User: The target is the ECF-like RNA polymerase sigma-70 protein of Rhodopirellula baltica.

Target sequence: MTENESDLARNQRFIALLARTEHVVRRFTHGLLPGGEGIDDVLQETALEAWRKFAEFEENKETESRGTSSDFACWVCVIARYKVLSYQRDRSRDRMVFREELLAELADLAMDDLQSREAELSAVEYCLEQMGEHSRRLLLSVHRYGDSVAKIAEETQRKPRRLYYQINVLRSTLLDCVRTRMAKDQSYG

Starting minibinder: MSKEEKFIRFSILVEIRAIDLAAKYKPAFDDDDDDDEKEEWLEKNNEKFQAFMAYYEAQFIFFFALQ

The two are predicted to dock like this:
Amino acid sequence: MTENESDLARNQRFIALLARTEHVVRRFTHGLLPGGEGIDDVLQETALEAWRKFAEFEENKETESRGTSSDFACWVCVIARYKVLSYQRDRSRDRMVFREELLAELADLAMDDLQSREAELSAVEYCLEQMGEHSRRLLLSVHRYGDSVAKIAEETQRKPRRLYYQINVLRSTLLDCVRTRMAKDQSYG
Amino acid sequence: MSKEEKFIRFSILVEIRAIDLAAKYKPAFDDDDDDDEKEEWLEKNNEKFQAFMAYYEAQFIFFFALQ
Repeated sequence: MTENESDLARNQRFIALLARTEHVVRRFTHGLLPGGEGIDDVLQETALEAWRKFAEFEENKETESRGTSSDFACWVCVIARYKVLSYQRDRSRDRMVFREELLAELADLAMDDLQSREAELSAVEYCLEQMGEHSRRLLLSVHRYGDSVAKIAEETQRKPRRLYYQINVLRSTLLDCVRTRMAKDQSYG
Repeated sequence: MSKEEKFIRFSILVEIRAIDLAAKYKPAFDDDDDDDEKEEWLEKNNEKFQAFMAYYEAQFIFFFALQ
């Protein structure tokens, strides 16, 4: 009776956490399977494995005080990484299959991205506000259309090579600013 | 923030990541390196660069197609 009530409560917590984090886990998995094929299969296997291990997840004292969607999403994405590896082995040499060494590097990137994406986007916004108005508008215009520098150069009758270098300098400046701000946030926190 | 503003910020993040990756994975070769070594390095590291860019493109599609 008490055990059944405890199991029901655990099931309800799992379902709520999974529903709240599904988009994060799907995005993570999509990045490791960029052709899109197999994502639903991997997510299904991931959810089953996460369910099997959920009691162990909740019993970890280092995660009890955090019990947040962020902690759960990170944990499930670790499971998804292994399920992507299993899916890749079953596919042999398909067009969108990464070498295992490269997949491991992508998974590391994806885990870091999961934990820092919102902070990085905030840093981008901050750093854009620090740029001179003309530079910011130029950079935003190239990205507003989702287009190449070449298309903007054609529309403004500018030399594409000169505009490309100008944009690259702006992007490099922004990258340095973002890196500096991200390092400061880590040391401050 | 509007969907367009989020698109622009994310597109910018992807491109500055591409600059960072290009600097890491496209070193300059000098004349002392042999041609086979240069070709192998370029093929291996271009594959890494393309995989990282495909990863970000997939993240972009997901971010905007599923909102």

Advisor: Every structure and outcome here is a computed prediction, with no binding measurement behind it.

User: Binder E4, in helix 1, forms a salt bridge with target R144. Would E4I hurt binding?

Advisor: Yes, it's predicted to hurt. The mutant has no reliable placement on the target, perhaps because isoleucine cannot pair with R144's charge. The starting design remains the current lead.

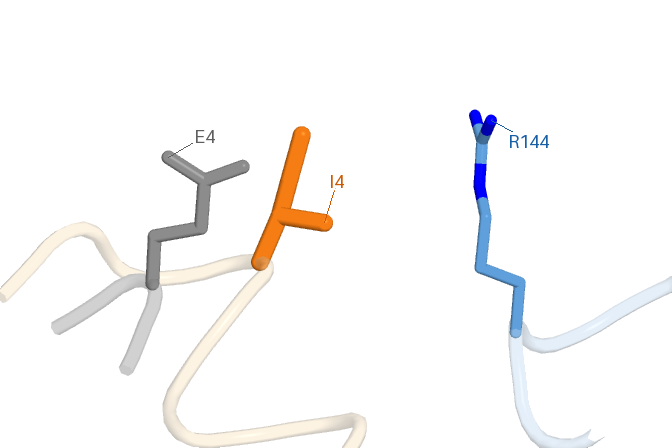
E4I beside target R144, with the old side chain gray, the new one orange and target residues blue. In every panel, a dashed line is a polar contact in that particular model; a bond that most other predictions lack is treated as absent in the text.

User: Binder F7, in helix 1, grazes target H143 and R144, while F64, in helix 2, makes no lasting contact. Is F7Y with F64M a gain or a loss?

Advisor: A predicted gain, and this mutant becomes the current lead. Y7 rests against target Y145, while M64 stays unengaged. The aromatic contact may explain the gain, though neither change is tested alone.

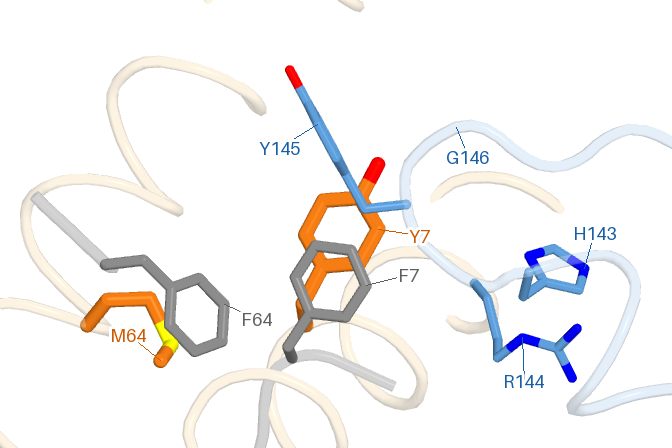
F7Y and F64M, with target H143, R144 and Y145.

User: Binder A58, in helix 2, just brushes target H30 and G31. Is A58V affinity-enhancing, affinity-reducing or neutral?

Advisor: Strongly affinity-reducing in the prediction, so A58 stays. No convincing complex emerges. Branched valine may crowd this spot, and it also suits a helix less well than alanine.

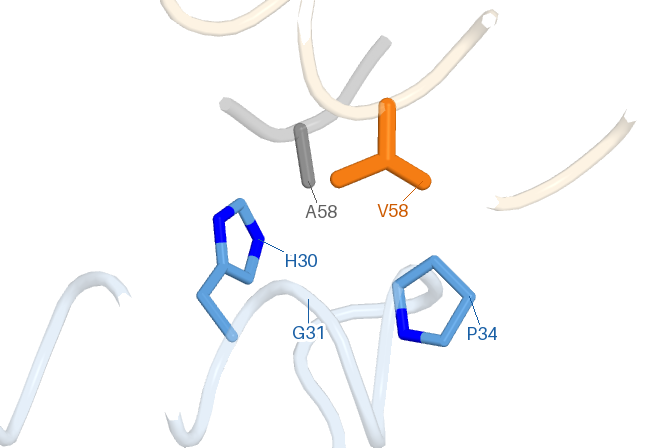
A58V overlaid on the earlier pose, near target H30, G31 and P34.

User: Binder Y55, in helix 2, touches target G31, L109 and A110 and hydrogen-bonds to D113. Where does Y55I stand against the current lead?

Advisor: Behind it in predicted binding, so Y55 stays. The binder shifts, and I55 touches target L106 instead. Isoleucine probably cannot replace the ring's reach, and it has no hydroxyl to offer D113.

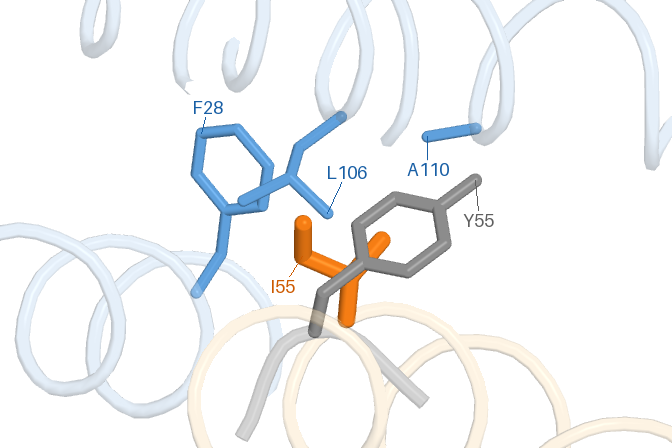
Y55I near target F28, L106 and A110, with the old binder overlaid on the new pose.

User: Binder L13, in helix 1, lies against target E120, L121 and V124. How does L13N look together with Y55W and A58K, at the sites facing target D113 and H30?

Advisor: Very poor: predicted binding drops sharply, and none is kept. The binder finds no dependable position. Asparagine may weaken nonpolar packing while tryptophan and lysine crowd their sites, but these effects cannot be separated.

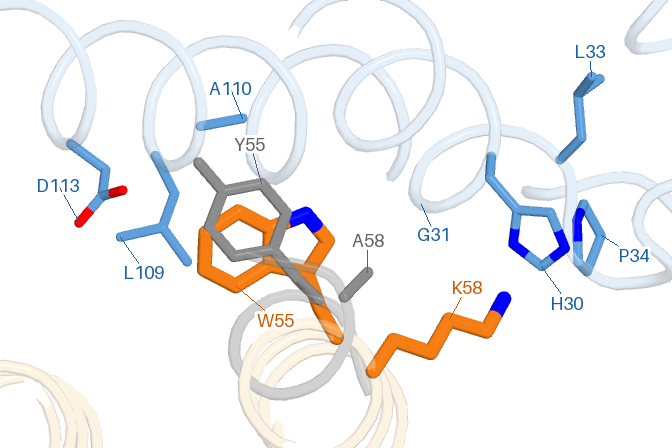
Y55W and A58K, with target H30, G31, L109 and D113.

User: In binder helix 1, I12 contacts target L128 and H143, and I19 contacts target R171 and L175. Binder E39, in helix 2, has no regular partner. Would I12N, I19Y and E39V hurt?

Advisor: Yes, they're predicted to hurt badly, and all are dropped. The bound arrangement is uncertain. Polar asparagine in a largely hydrophobic site is a plausible cause, though the other changes may contribute.

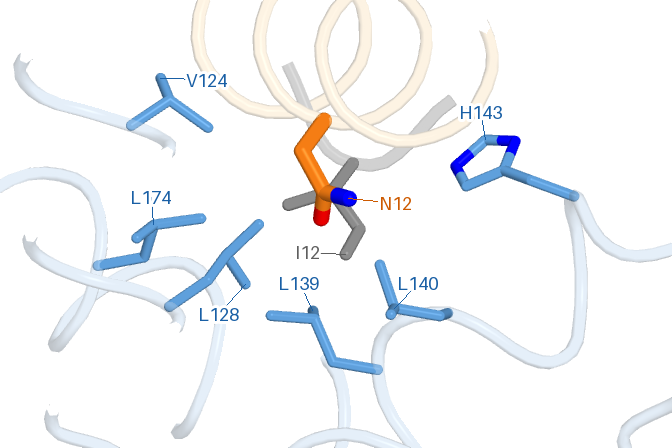
I12N among target V124, L128, H143 and L174.

User: Is I19Q, at that site by target R171 and L175, a gain or a loss alongside D36E and E39K, two helix 2 positions without lasting contacts?

Advisor: A predicted loss, so the current lead stands. Q19 keeps R171 but loses L175, and the other two still engage nothing consistently. Position 19 may prefer an aliphatic side chain, although this mutant doesn't isolate it.

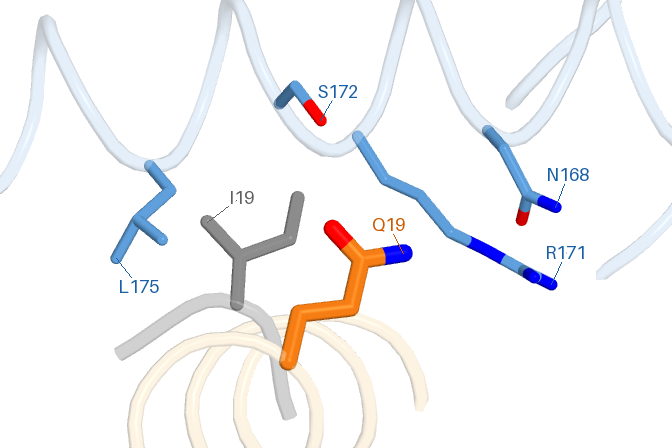
I19Q beside target R171 and L175.

User: Binder I16, in helix 1, meets target R171, L175 and V178. In helix 2, E47 touches target L102, and Y56 target L109. Classify the effect of I16P, E47M and Y56R on affinity.

Advisor: Severely affinity-reducing, as computed, and none carries forward. There is no trustworthy complex to inspect. Proline could disrupt helix 1, and arginine could fit poorly against L109.

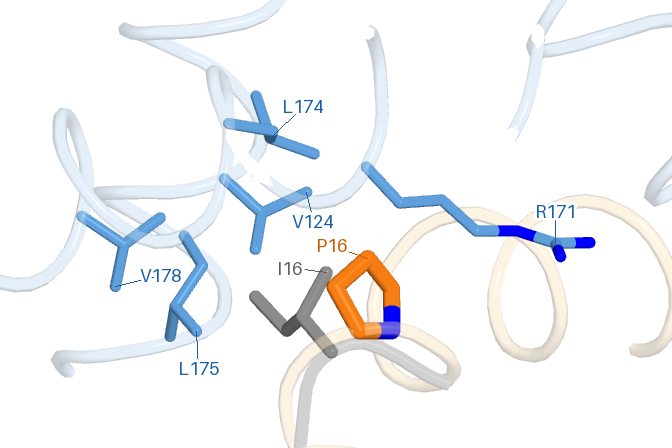
I16P overlaid on the earlier pose, near target R171, L175 and V178.

User: In binder helix 2, K48 touches target L102 and forms a salt bridge with E105, while F52 covers target L106 and L109. Where does K48L with F52I stand?

Advisor: Far behind the current lead in predicted binding, so both are discarded. The mutant doesn't dock convincingly, possibly because it gives up both a charge pair and a broad aromatic surface.

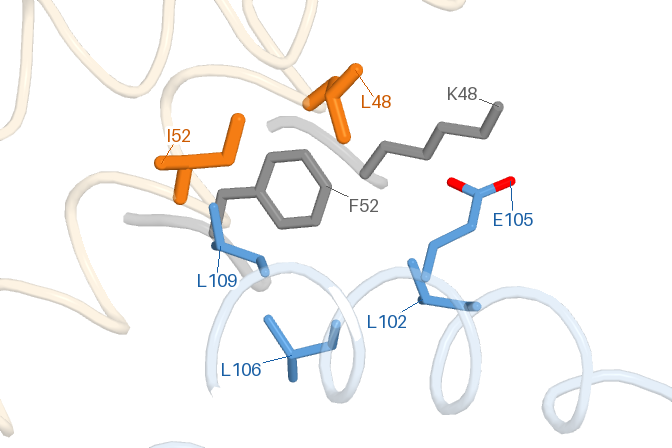
K48L and F52I overlaid on the earlier pose, with target L102, E105, L106 and L109.

User: How does K48R alone look, at that same contact with target L102 and E105?

Advisor: Promising: predicted binding improves, making this the current lead. R48 keeps both partners. Elsewhere, binder E47 gains a salt bridge to target R99 and binder A51 reaches target F98, while binder L13 loses target V124. Arginine's longer reach may preserve the charge pair while letting its neighbors settle better.

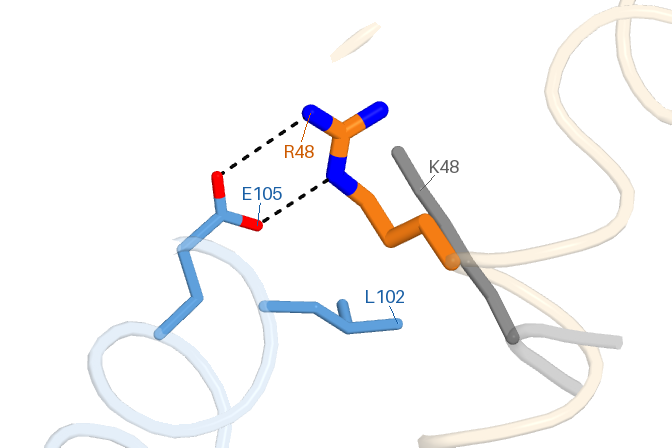
K48R beside target L102 and E105.

User: Binder R48 now pairs with target E105, while F63, also in helix 2, has no consistent contact. Would R48M with F63D hurt?

Advisor: Yes, the predicted damage is large, and neither is kept. No clear binding arrangement appears. Both mutants that remove the positive charge at 48 fare badly, suggesting it matters, though each carries a second change.

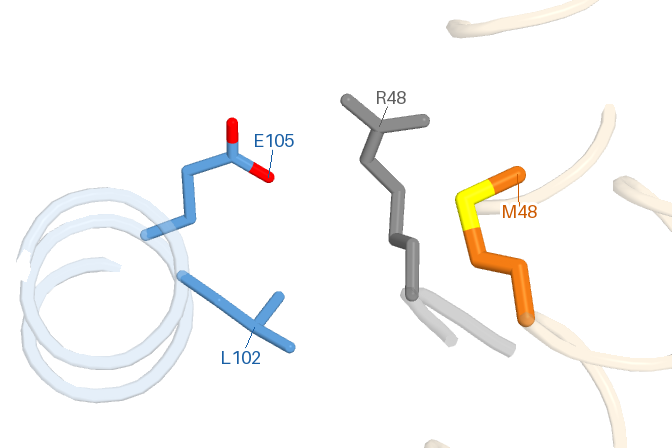
R48M overlaid on the earlier pose, beside target L102 and E105.

User: In binder helix 1, I8 contacts target L140, H143 and R144, and A23 has no stable partner. In helix 2, F62 lies against target H23, R26 and R27. Are I8A, A23E and F62H together a gain or a loss?

Advisor: A predicted gain, and all three enter the current lead. A8 retains only target H143, E23 forms a salt bridge with target R179, and H62 touches target R26 and R27 and hydrogen-bonds to H30.

Binder I12 also gains target V124, and binder R17 a hydrogen bond to target S116. However, binder I16 and I19 lose target R171, and binder D20 sits near the like-charged target E120. The new polar pairings may outweigh these costs, but no single change can take credit.

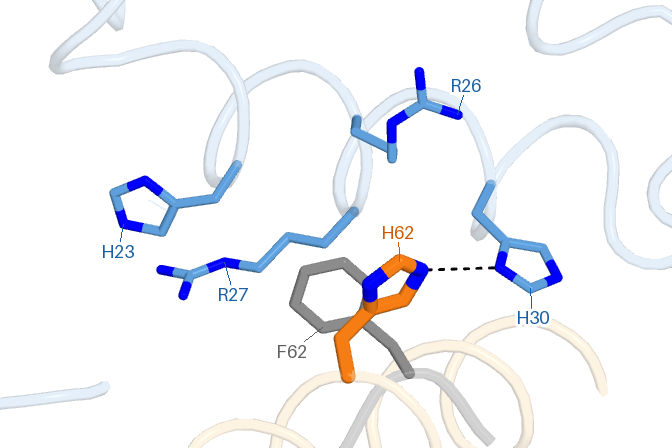
F62H among target H23, R26, R27 and H30.

User: In binder helix 2, K44 forms a salt bridge with target E101, and F52 rests on target L109. How would you classify K44M with F52N?

Advisor: Sharply affinity-reducing, by prediction, so the current lead holds. The binder's placement is unresolved. Losing the charge pair, putting a polar group against leucine, or both could be responsible.

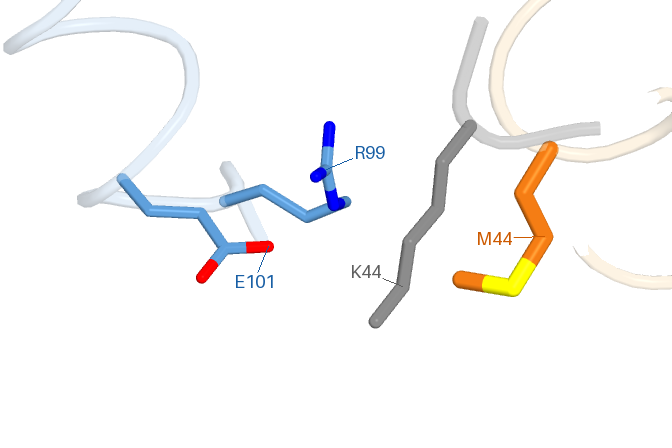
K44M overlaid on the earlier pose, near target R99 and E101.

User: Binder R9, in helix 1, touches target E125 and L128. Binder F52 and Y55 share target L109, with Y55 also meeting target G31, L106, A110 and D113. Where does the R9K, F52L, Y55L mutant stand?

Advisor: Far behind the current lead in modelled binding, and it is set aside. No credible complex forms. Charge and hydrophobicity are broadly preserved, so side-chain shape or Y55's hydrogen bond probably matters too.

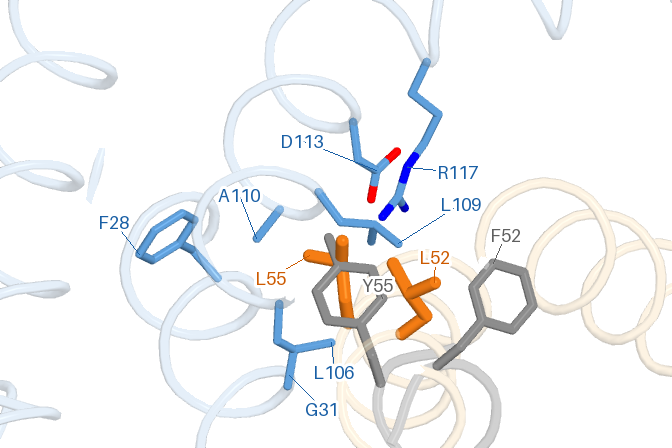
Y55L and F52L overlaid on the earlier pose, with target G31, L106, L109 and D113.

User: In binder helix 1, S11 hydrogen-bonds to target H143, while R17 forms salt bridges with target D113 and E120 and a hydrogen bond with S116. Binder A58 touches target H30. How do S11Y, R17H and A58S look?

Advisor: Poor: predicted binding deteriorates greatly, and none is adopted. Without a reliable structure, contacts cannot settle why. Histidine, shorter and mostly neutral, probably cannot replace arginine's salt bridges, and tyrosine may be too large at 11.

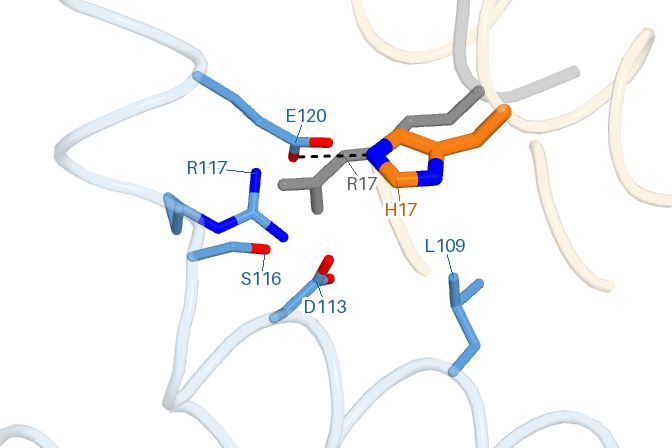
R17H near target D113, S116 and E120.

User: Which design comes out best overall?

Advisor: The one carrying F7Y, I8A, A23E, K48R, F62H and F64M. It is predicted to bind far better than the start, with a confidently modelled interface.

Final sequence: MSKEEKYARFSILVEIRAIDLAEKYKPAFDDDDDDDEKEEWLEKNNERFQAFMAYYEAQFIHFMALQ

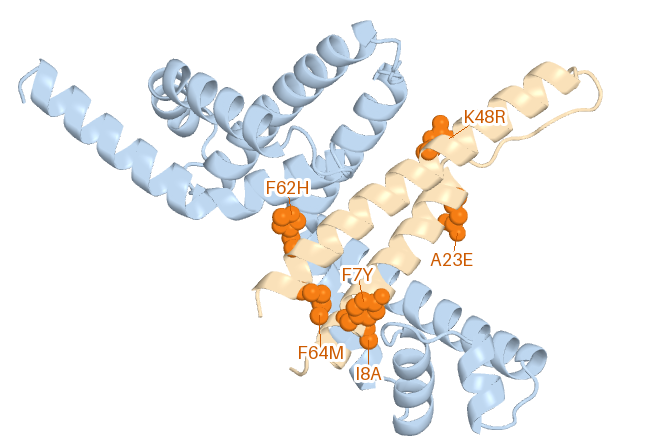
The final complex, with the target pale blue, the binder pale orange and side chains that differ from the start as orange spheres.

User: What does this target want from a binder?

Advisor: The predictions favor two helices combining hydrophobic packing with matched charges. On binder helix 1, aliphatic I12, L13, I16 and I19 cover target leucines and valines, while Y7 and small, polar S11 meet target Y145 and H143. On helix 2, they favor aromatic F52 and Y55 against target L109, tyrosine's hydrogen bond to target D113, and small A58 and hydrogen-bonding H62 beside target H30.

Positive side chains at binder 17, 44 and 48 complement target D113 and E120, E101, and E105 respectively, with arginine preferred over lysine at 48. Acidic ones at binder 15, 23 and 47 meet target R171, R179 and R99.

The single changes argue against isoleucine at binder 4 or 55 and valine at 58. Less certainly, since these changes come in groups, the predictions disfavor polar replacements in the hydrophobic face, proline within helix 1, and removing the positive charges that face the target's acidic residues.